# Substitutions in a minibinder against an HNH endonuclease

The target is an HNH endonuclease from Bacillota.

Target sequence: MAKADLDGVRIIKKKYASKTYELSGDLAKKYPDGVKFSEEGFPNFEPYSIKKVTVNNLEGDAYYDFIKANEAPGFSSTPKGYTWHHVEDGRTLILVPSDLHGEIRHTGGASLIRKGIRP

Starting binder sequence: MRRSIDDQVIDQARDELENIERYFERYVEDLTPEDREDVKQTLETYITHIERYLDRRGVSRTARRTLEEIKRRFRYYVRRLEEIDERERQ

Here is the predicted structure of the unmutated complex.
């Protein structure tokens, strides 16, 4: 099995290291505590996790890693409204709200400032 | 009853596309050049994941057609970012 390239599936935002990303609008009502980032810049989605799995030999291929993650709890597909997040340890996936995950994955610095996160 | 692998992949790709579409709707006017580069890299990653899946054996003709359409939608957003970059250079 080829060595996985996990950089393509992990989220890292070094600009937000040790900071909390605060959401706005309707997302702030759903997720009032926001998302804390580690000092390395990894988002900590653990407080929002509804399932955690450890996957041997993650491939770094998002689709096949998600399929492997679904097998452990016996899911026929990823539950609607949720997505698997690759934890930075390279072995763990956690199931988290898709709208929250997408907001963090795509967010740049200017968007965070406009969302109320002050420089 | 397990859904097919093709169907699970399509569901994931659609979810990623929906998240991108919401992101553009909300933020595209306000993206800095750095933000646009970050989003472009994420889009290229999504495209790469689809291309790798399509290179595998056993992908149905219907799933291939659907994933190619989703890939074209990701490429549309890459081009939108490139067009903004080009205009700002003038």
């Amino acid at each position: 099995m080829a060595k996985a390239d996990l950089d393509g599936v992990r989220i890292i935002k070094k600009k937000y290291a040790s900071k909390t990303y605060e959401l706005s609008g309707d997302l702030a009502k759903k997720y009032p505590d926001g998302v804390k980032f580690s000092e390395e810049g990894f988002p900590n989605f653990e407080p929002y996790s509804i399932k955690k799995v450890t996957v041997n030999n993650l491939e770094g291929d998002a689709y096949y890693d998600f399929i492997k993650a679904n097998e452990a709890p016996g899911f026929s597909s990823t539950p609607k409204g949720y997505t698997w997040h690759h934890v930075e340890d390279g072995r763990t996936l956690i199931l988290v709200p898709s709208d929250l995950h997408g907001e963090i994955r795509h967010t740049g610095g200017a968007s965070l400032i406009r969302k109320g996160i002050r420089p | 009853m397990r859904r097919s692998i093709d169907d699970q992949v399509i569901d994931q790709a659609r979810d990623e596309l929906e998240n991108i579409e919401r992101y553009f709707e909300r933020y595209v006017e306000d993206l800095t050049p750095e933000d646009r580069e970050d989003v472009k890299q994420t889009l290229e990653t999504y495209i790469t994941h689809i291309e790798r899946y399509l290179d595998r054996r056993g992908v149905s003709r219907t799933a291939r057609r659907t994933l190619e359409e989703i890939k074209r939608r990701f490429r549309y957003y890459v081009r939108r970012l490139e067009e903004i970059d080009e205009r700002e250079r003038q």

All structures and effects on binding described here are model predictions, untested in the laboratory.

Variant 1. Binder Val9, which rests against target Tyr63, changes to Ile, and Ala13, which grazes the same ring, to Val. The pair has essentially no effect on predicted binding, and the starting design stays. Both new side chains meet Tyr63, and Ile9 reaches target Ile67, but binder Ile5 leaves Ile67, perhaps cancelling the benefit.

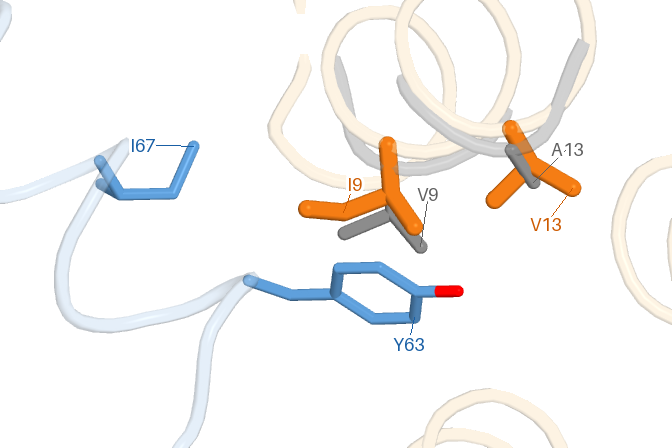
Val9 to Ile and Ala13 to Val beside target Tyr63 and Ile67, with old side chains gray, new ones orange and target residues blue. Here and below, any dashes link polar atoms that lie close in one sampled model; a bond that most other predictions lack is treated as absent in the text.

Variant 2. The substitutions are Met1 to Gln and Arg3 to Lys. Met1 brushes target Ser76, while Arg3 pairs with its backbone and lies against Ser77. The modelled binder probably holds the target more tightly, and both changes are kept. Local contacts are unaltered and do not explain the gain, although binder Gln12 now hydrogen-bonds to target Thr83.

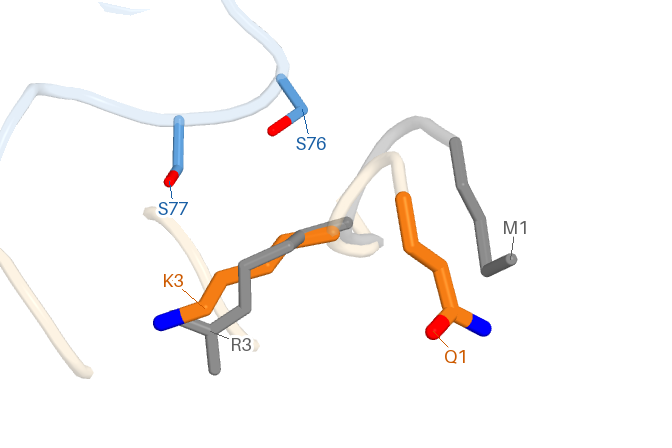
Met1 to Gln and Arg3 to Lys near target Ser76 and Ser77.

Variant 3. Arg2, against target Ser76, becomes Met; Gln12, against target Tyr63, Phe66 and Thr83, becomes Ala; and Thr42, against target Arg105 and His106, becomes Glu. The computed result is a loss relative to the best design so far. The binder shifts, Met2 stays on Ser76, and Glu42 forms a salt bridge with Arg105 but leaves His106. Ala12 reaches only Tyr63, so its short side chain may be partly responsible.

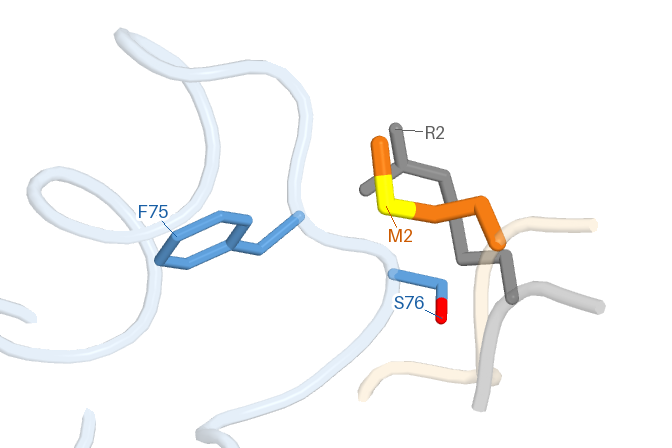
Arg2 to Met beside target Phe75 and Ser76.

Variant 4. Ile5 to Tyr and Asn19 to Gly accompany Thr42 to Glu. Ile5 touches target Tyr64 and Ile67, Asn19 hydrogen-bonds to target Ser98, and Thr42 meets target Arg105 and His106. Predicted engagement of the target wanes. In a shifted pose, Tyr5 retains only Ile67, Gly19 makes no lasting contact, and Glu42 again pairs with Arg105. Glu42 is common to this loss and the previous one, making it a suspect.

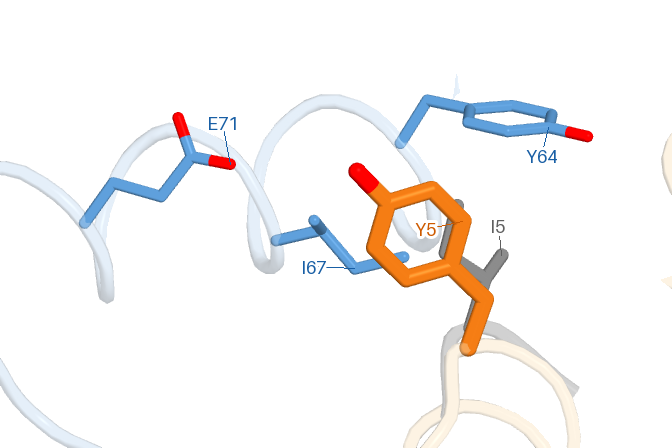
Ile5 to Tyr near target Tyr64, Ile67 and Glu71.

Variant 5. Ile5 to Tyr returns with Tyr27 to His and Arg52 to Ala. Ile5 lies on target Tyr64 and Ile67, Tyr27 contacts target Glu103 and Lys115, and Arg52 skims target Gly60 and Asp61. The predicted strength of binding grows, and all three are carried forward. As the binder repositions, His27 preserves a hydrogen bond to Glu103 and Ala52 settles against Asp61. Tyr5 now hydrogen-bonds to Glu71 while touching Ile67, a pairing that may suit a ring with a polar tip.

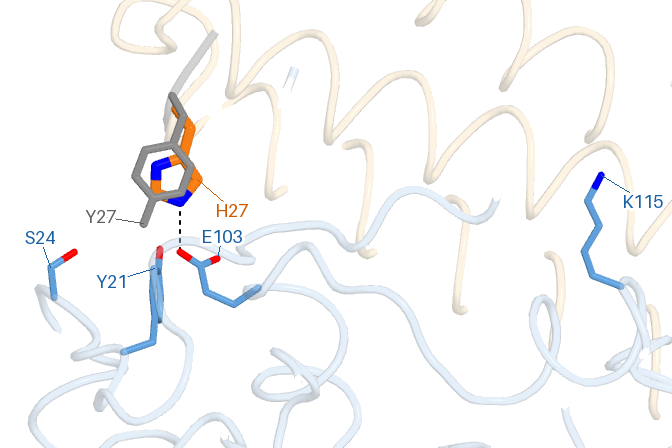
Tyr27 to His among target Tyr21, Ser24, Glu103 and Lys115.

Variant 6. Arg2, on target Ser76, changes to Tyr, Asp38 to Trp and His49 to Leu. In the second helix, Asp38 forms a salt bridge with target Arg10, while His49 touches target Ala62 and Tyr63 and hydrogen-bonds to Arg114. The combination weakens predicted binding. The pose moves, with Tyr2 still on Ser76 and Trp38 against target Lys13, His106 and Gly108. Leu49 keeps its nonpolar contacts, but the links to Arg10 and Arg114 disappear, and added bulk apparently does not compensate.

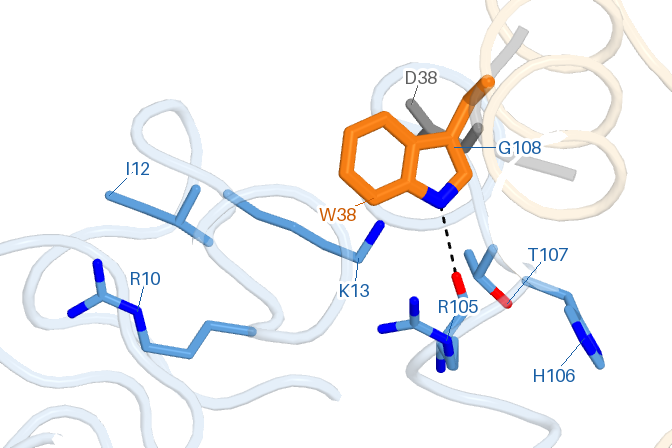
Asp38 to Trp near target Arg10, Ile12, Lys13 and Arg105 to Gly108.

Variant 7. Ile20, at the edge of target Arg105, becomes Met, and Val39, lying against that arginine, becomes Thr. The variant is expected to bind more tightly and becomes the best design so far. Both new residues merely skim Arg105, and binder Thr42 loses its hydrogen bond to it, so the contacts leave the improvement unexplained.

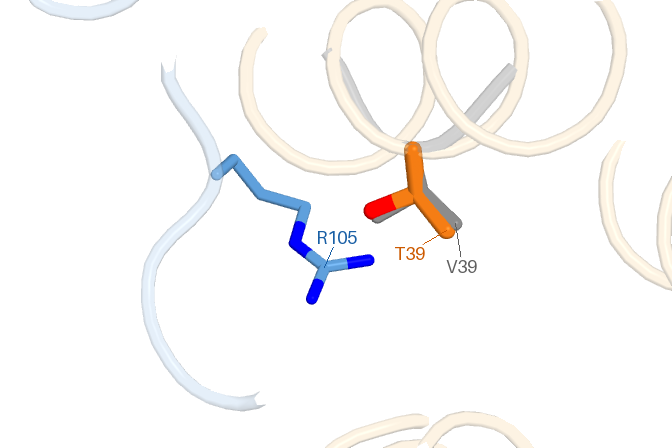
Val39 to Thr beside target Arg105.

Variant 8. The substitutions are Ala13 to Met and Asp38 to Tyr. Ala13 grazes target Tyr63, and Asp38 pairs with target Arg10 while touching Ile12 and Arg105. The prediction is a large loss relative to the best design so far. No reliable complex emerges. Removing the acid from a basic patch is a plausible cause, as is crowding by Met13.

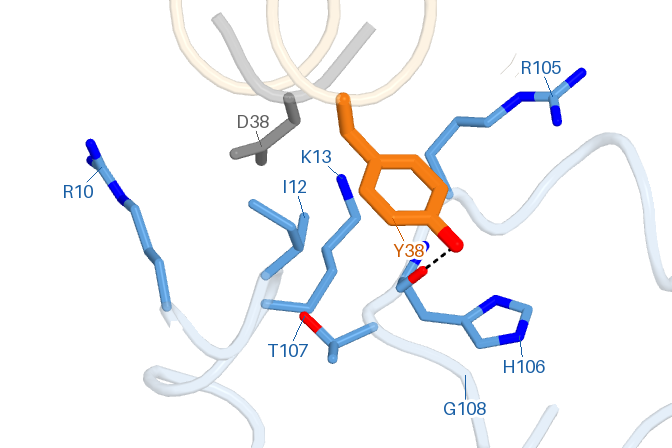
Asp38 to Tyr near target Arg10, Ile12, Lys13 and Arg105.

Variant 9. His49, which contacts target Ala62, Tyr63 and Arg114, becomes Gly, and Tyr53, on target Tyr63, becomes Phe. Modelled engagement declines. Gly49 hardly reaches Tyr63, and Phe53 only brushes target Ile67. The changes probably uncover part of the Tyr63 ring, and glycine may also loosen the helix.

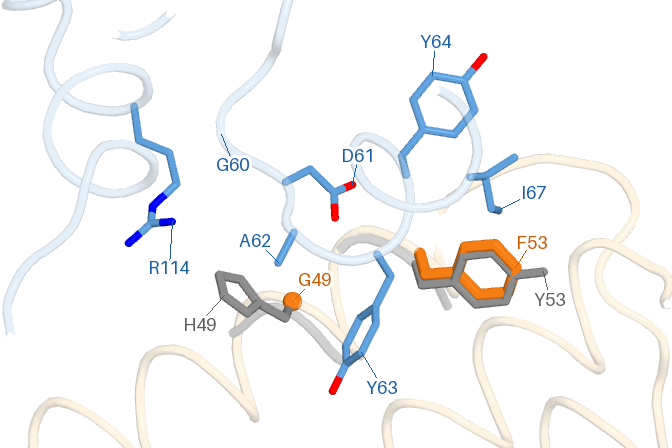
His49 to Gly and Tyr53 to Phe near target Ala62, Tyr63, Ile67 and Arg114.

Variant 10. Arg2 to Met and Asn19 to Gly are combined with Glu16 to His. Arg2 touches target Ser76, Glu16 hydrogen-bonds to target Tyr63, and Asn19 bonds to the backbone of target Ser98. Predicted binding strengthens, and all three are retained. Met2 remains on Ser76 and Gly19 gives up Ser98, while His16 keeps the Tyr63 bond and adds contact with Phe66. A polar ring may fit this aromatic surface better than an acid does. Met2 and Gly19 each appeared in a losing variant, so those losses may have depended on their companions.

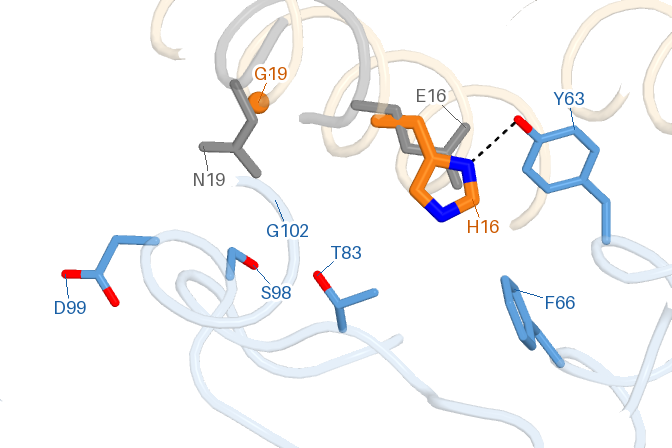
Glu16 to His and Asn19 to Gly near target Tyr63, Phe66, Ser98 and Gly102.

Variant 11. Asp15, hydrogen-bonded to target Thr83 and Ser98, changes to Phe, and Asp38, the partner of target Arg10, to Asn. The pair greatly weakens predicted binding. The model finds no dependable placement for the binder. Phenylalanine cannot replace the bonds to those hydroxyl-bearing residues, and asparagine cannot form a salt bridge, so either could be responsible.

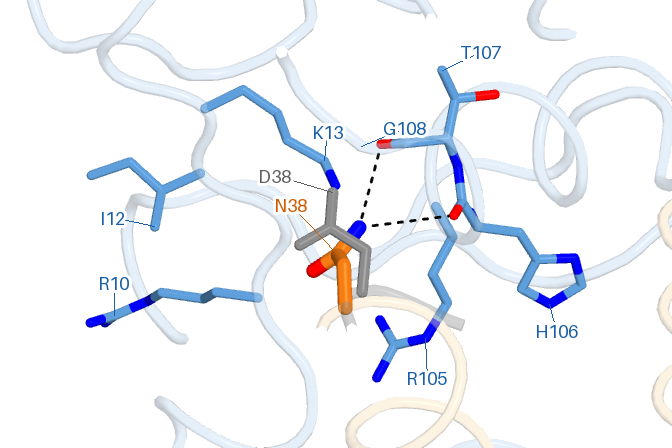
Asp38 to Asn near target Arg10, Ile12, Lys13 and Arg105.

Variant 12. Gln8 becomes Leu and Arg26 becomes Glu. Gln8 hydrogen-bonds to target Asn70 and touches Ile67 and Ser77; Arg26 bonds to target Ser24, lies on Leu27 and forms a salt bridge with Glu103. The binder is expected to hold far less tightly. Leu8 meets Ile67 and Asn70 without a hydrogen bond, Glu26 disengages, and binder Lys3 loses its backbone pairing with target Ser76. Repulsion between Glu26 and Glu103 may add to the cost.

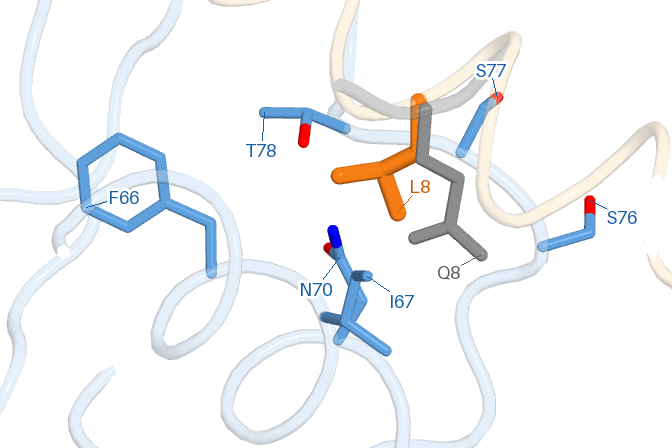
Gln8 to Leu near target Ile67, Asn70, Ser76 and Ser77.

Variant 13. Lys3, paired with the backbone of target Ser76, reverts to Arg, and Asp38, salt-bridged to target Arg10, again becomes Asn. The computed outcome is a large loss against the best design so far. Arg3 stays near Ser76 without the backbone bond, Asn38 touches only target Gly108, and binder Gln41 loses its bond to the Arg10 backbone. Every replacement of Asp38 has accompanied a loss, and asparagine is similar in size, which suggests that the charge matters.

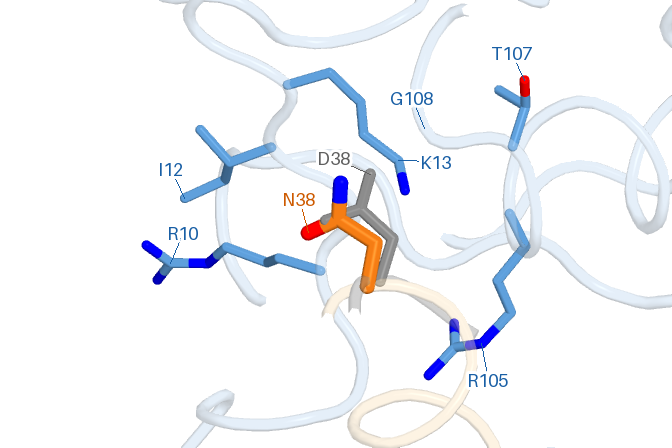
Asp38 to Asn near target Arg10, Ile12, Arg105 and Gly108.

Variant 14. Arg26, which contacts target Ser24, Leu27 and Glu103, changes to Ile, and Ala52, against target Asp61, also to Ile. Predicted engagement falls. Ile52 still touches Asp61, whereas Ile26 finds no stable partner. Together with variant 12, this suggests that position 26 needs the reach and positive charge of arginine.

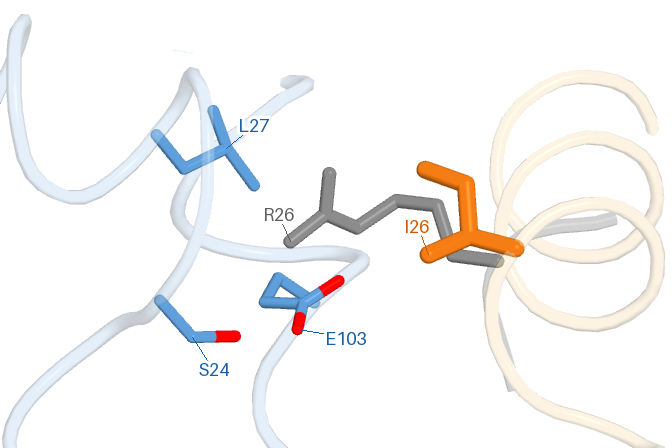
Arg26 to Ile near target Ser24, Leu27 and Glu103.

Variant 15. Gln12, His27 and Ile50 each become Asp. Gln12 lies on target Tyr63 and Phe66 and bonds to Thr78, His27 bonds to target Glu103, and Ile50 rests on Tyr63. The predicted strength of binding shrinks sharply. No credible pose is obtained. The likely problems are charges placed against aromatic rings and an acid facing Glu103, though their shares cannot be separated.

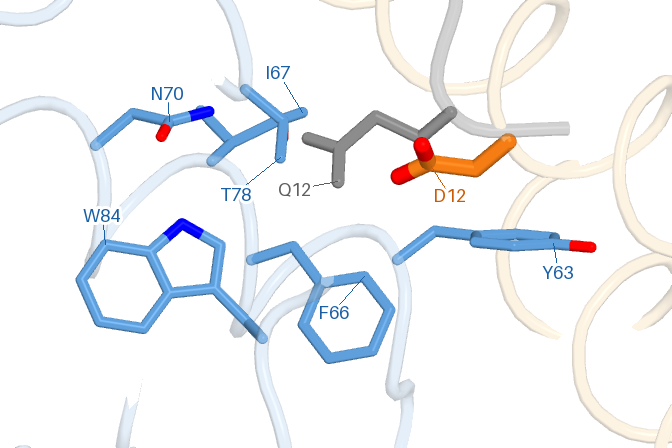
Gln12 to Asp near target Tyr63, Phe66, Thr78 and Trp84.

Variant 16. The substitutions are Met2 to Ile, Val9 to Phe and Ile50 to Met. Met2 touches target Ser76, Val9 target Tyr63 and Ile67, and Ile50 Tyr63. Together they weaken modelled binding severely. Ile2 keeps Ser76, but Phe9 loses Ile67 and Met50 no longer holds Tyr63. Since Ile9 was tolerated in variant 1, this surface may prefer compact, branched side chains to nonpolar bulk in general.

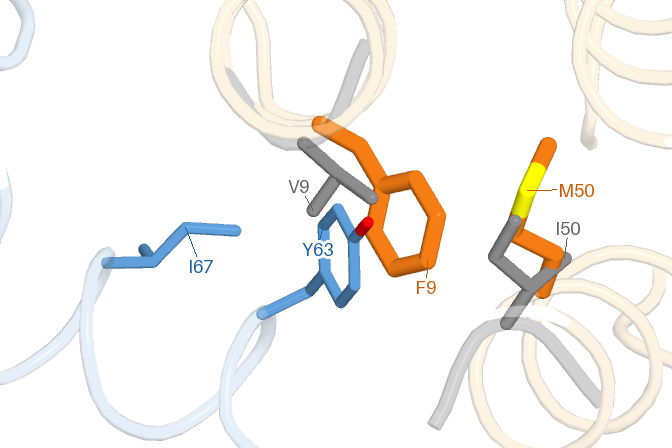
Val9 to Phe and Ile50 to Met beside target Tyr63 and Ile67.

Variant 17. Tyr23, against target Glu103 and Arg105, becomes Ser; Gln41, hydrogen-bonded to the side chain and backbone of target Arg10, becomes Glu; and His49, on target Ala62 and Tyr63, becomes Asn. The variant probably binds much less tightly, according to the model. Ser23 bonds to Arg105 and Glu41 forms a salt bridge with Arg10, while Asn49 retains only Tyr63. These new polar links seem not to repay the loss of the rings and of the bonds to the Arg10 and Ala62 backbones.

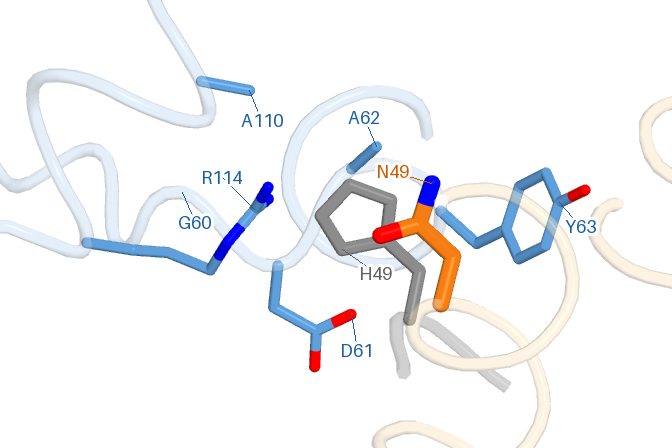
His49 to Asn near target Asp61, Ala62, Tyr63 and Arg114.

Variant 18. Tyr5 changes to Phe, His27 to Leu and Ile50 to Thr. Tyr5 touches target Tyr64 and Ile67 and bonds to Glu71, His27 bonds to target Glu103, and Ile50 lies on target Tyr63. The prediction is a large loss relative to the best design so far. Phe5 keeps only Ile67, while Leu27 and Thr50 scarcely reach their partners. Lost hydrogen bonds to the glutamates and thinner cover of Tyr63 may all contribute.

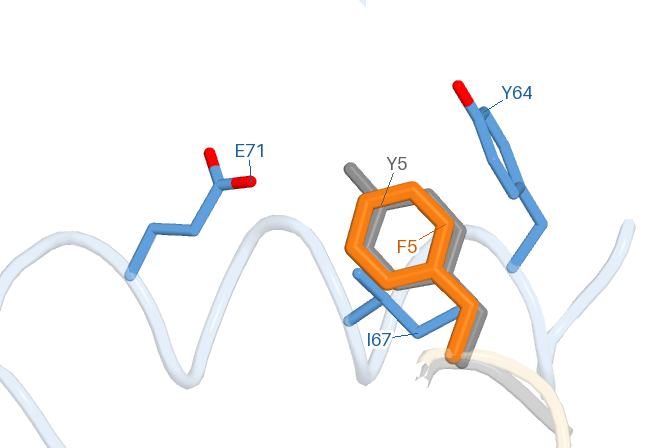
Tyr5 to Phe near target Tyr64, Ile67 and Glu71.

The best design overall is variant 10, which includes the substitutions of variants 2, 5 and 7. It is predicted to bind far better than the starting design, with a confidently modelled interface.

Final binder sequence: QMKSYDDQVIDQARDHLEGMERYFERHVEDLTPEDREDTKQTLETYITHIEAYLDRRGVSRTARRTLEEIKRRFRYYVRRLEEIDERERQ

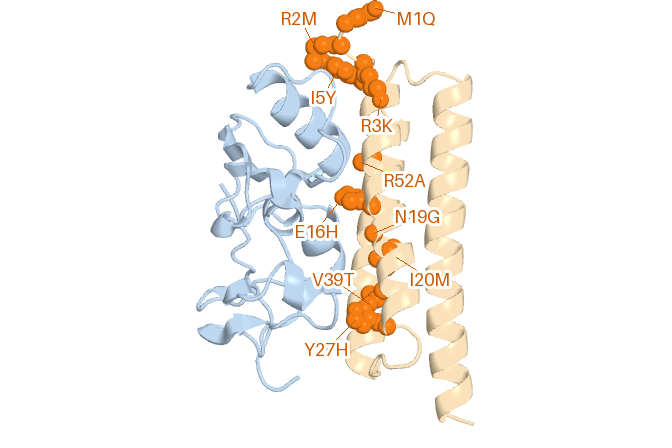
The final complex, with the target pale blue, the binder pale orange and side chains that differ from the start as orange spheres.

Because substitutions were always combined, preferences at single positions are inferences. The predictions favor a binder that surrounds target Tyr63 and its neighbors Phe66 and Ile67, using branched nonpolar residues at binder positions 9 and 50, glutamine at 12 and histidines at 16 and 49. They favor hydrogen-bonding groups around this patch: binder Tyr5 for target Glu71, Gln8 for Asn70, Asp15 for Thr83 and Ser98, and the Lys3 backbone for Ser76. Farther along, target Arg10 is best served by binder Asp38 and Gln41, and target Glu103 by binder Arg26 and His27, with Tyr23 alongside.

The predictions argue against removing the charge at binder position 38 or 26, placing acids opposite target Glu103, and burying charge or reducing cover at target Tyr63. They also disfavor exchanging hydrogen-bonding side chains for nonpolar bulk. An added salt bridge is no assurance of improvement, since every variant with glutamate at binder position 41 or 42 forms one and is still predicted to bind less well.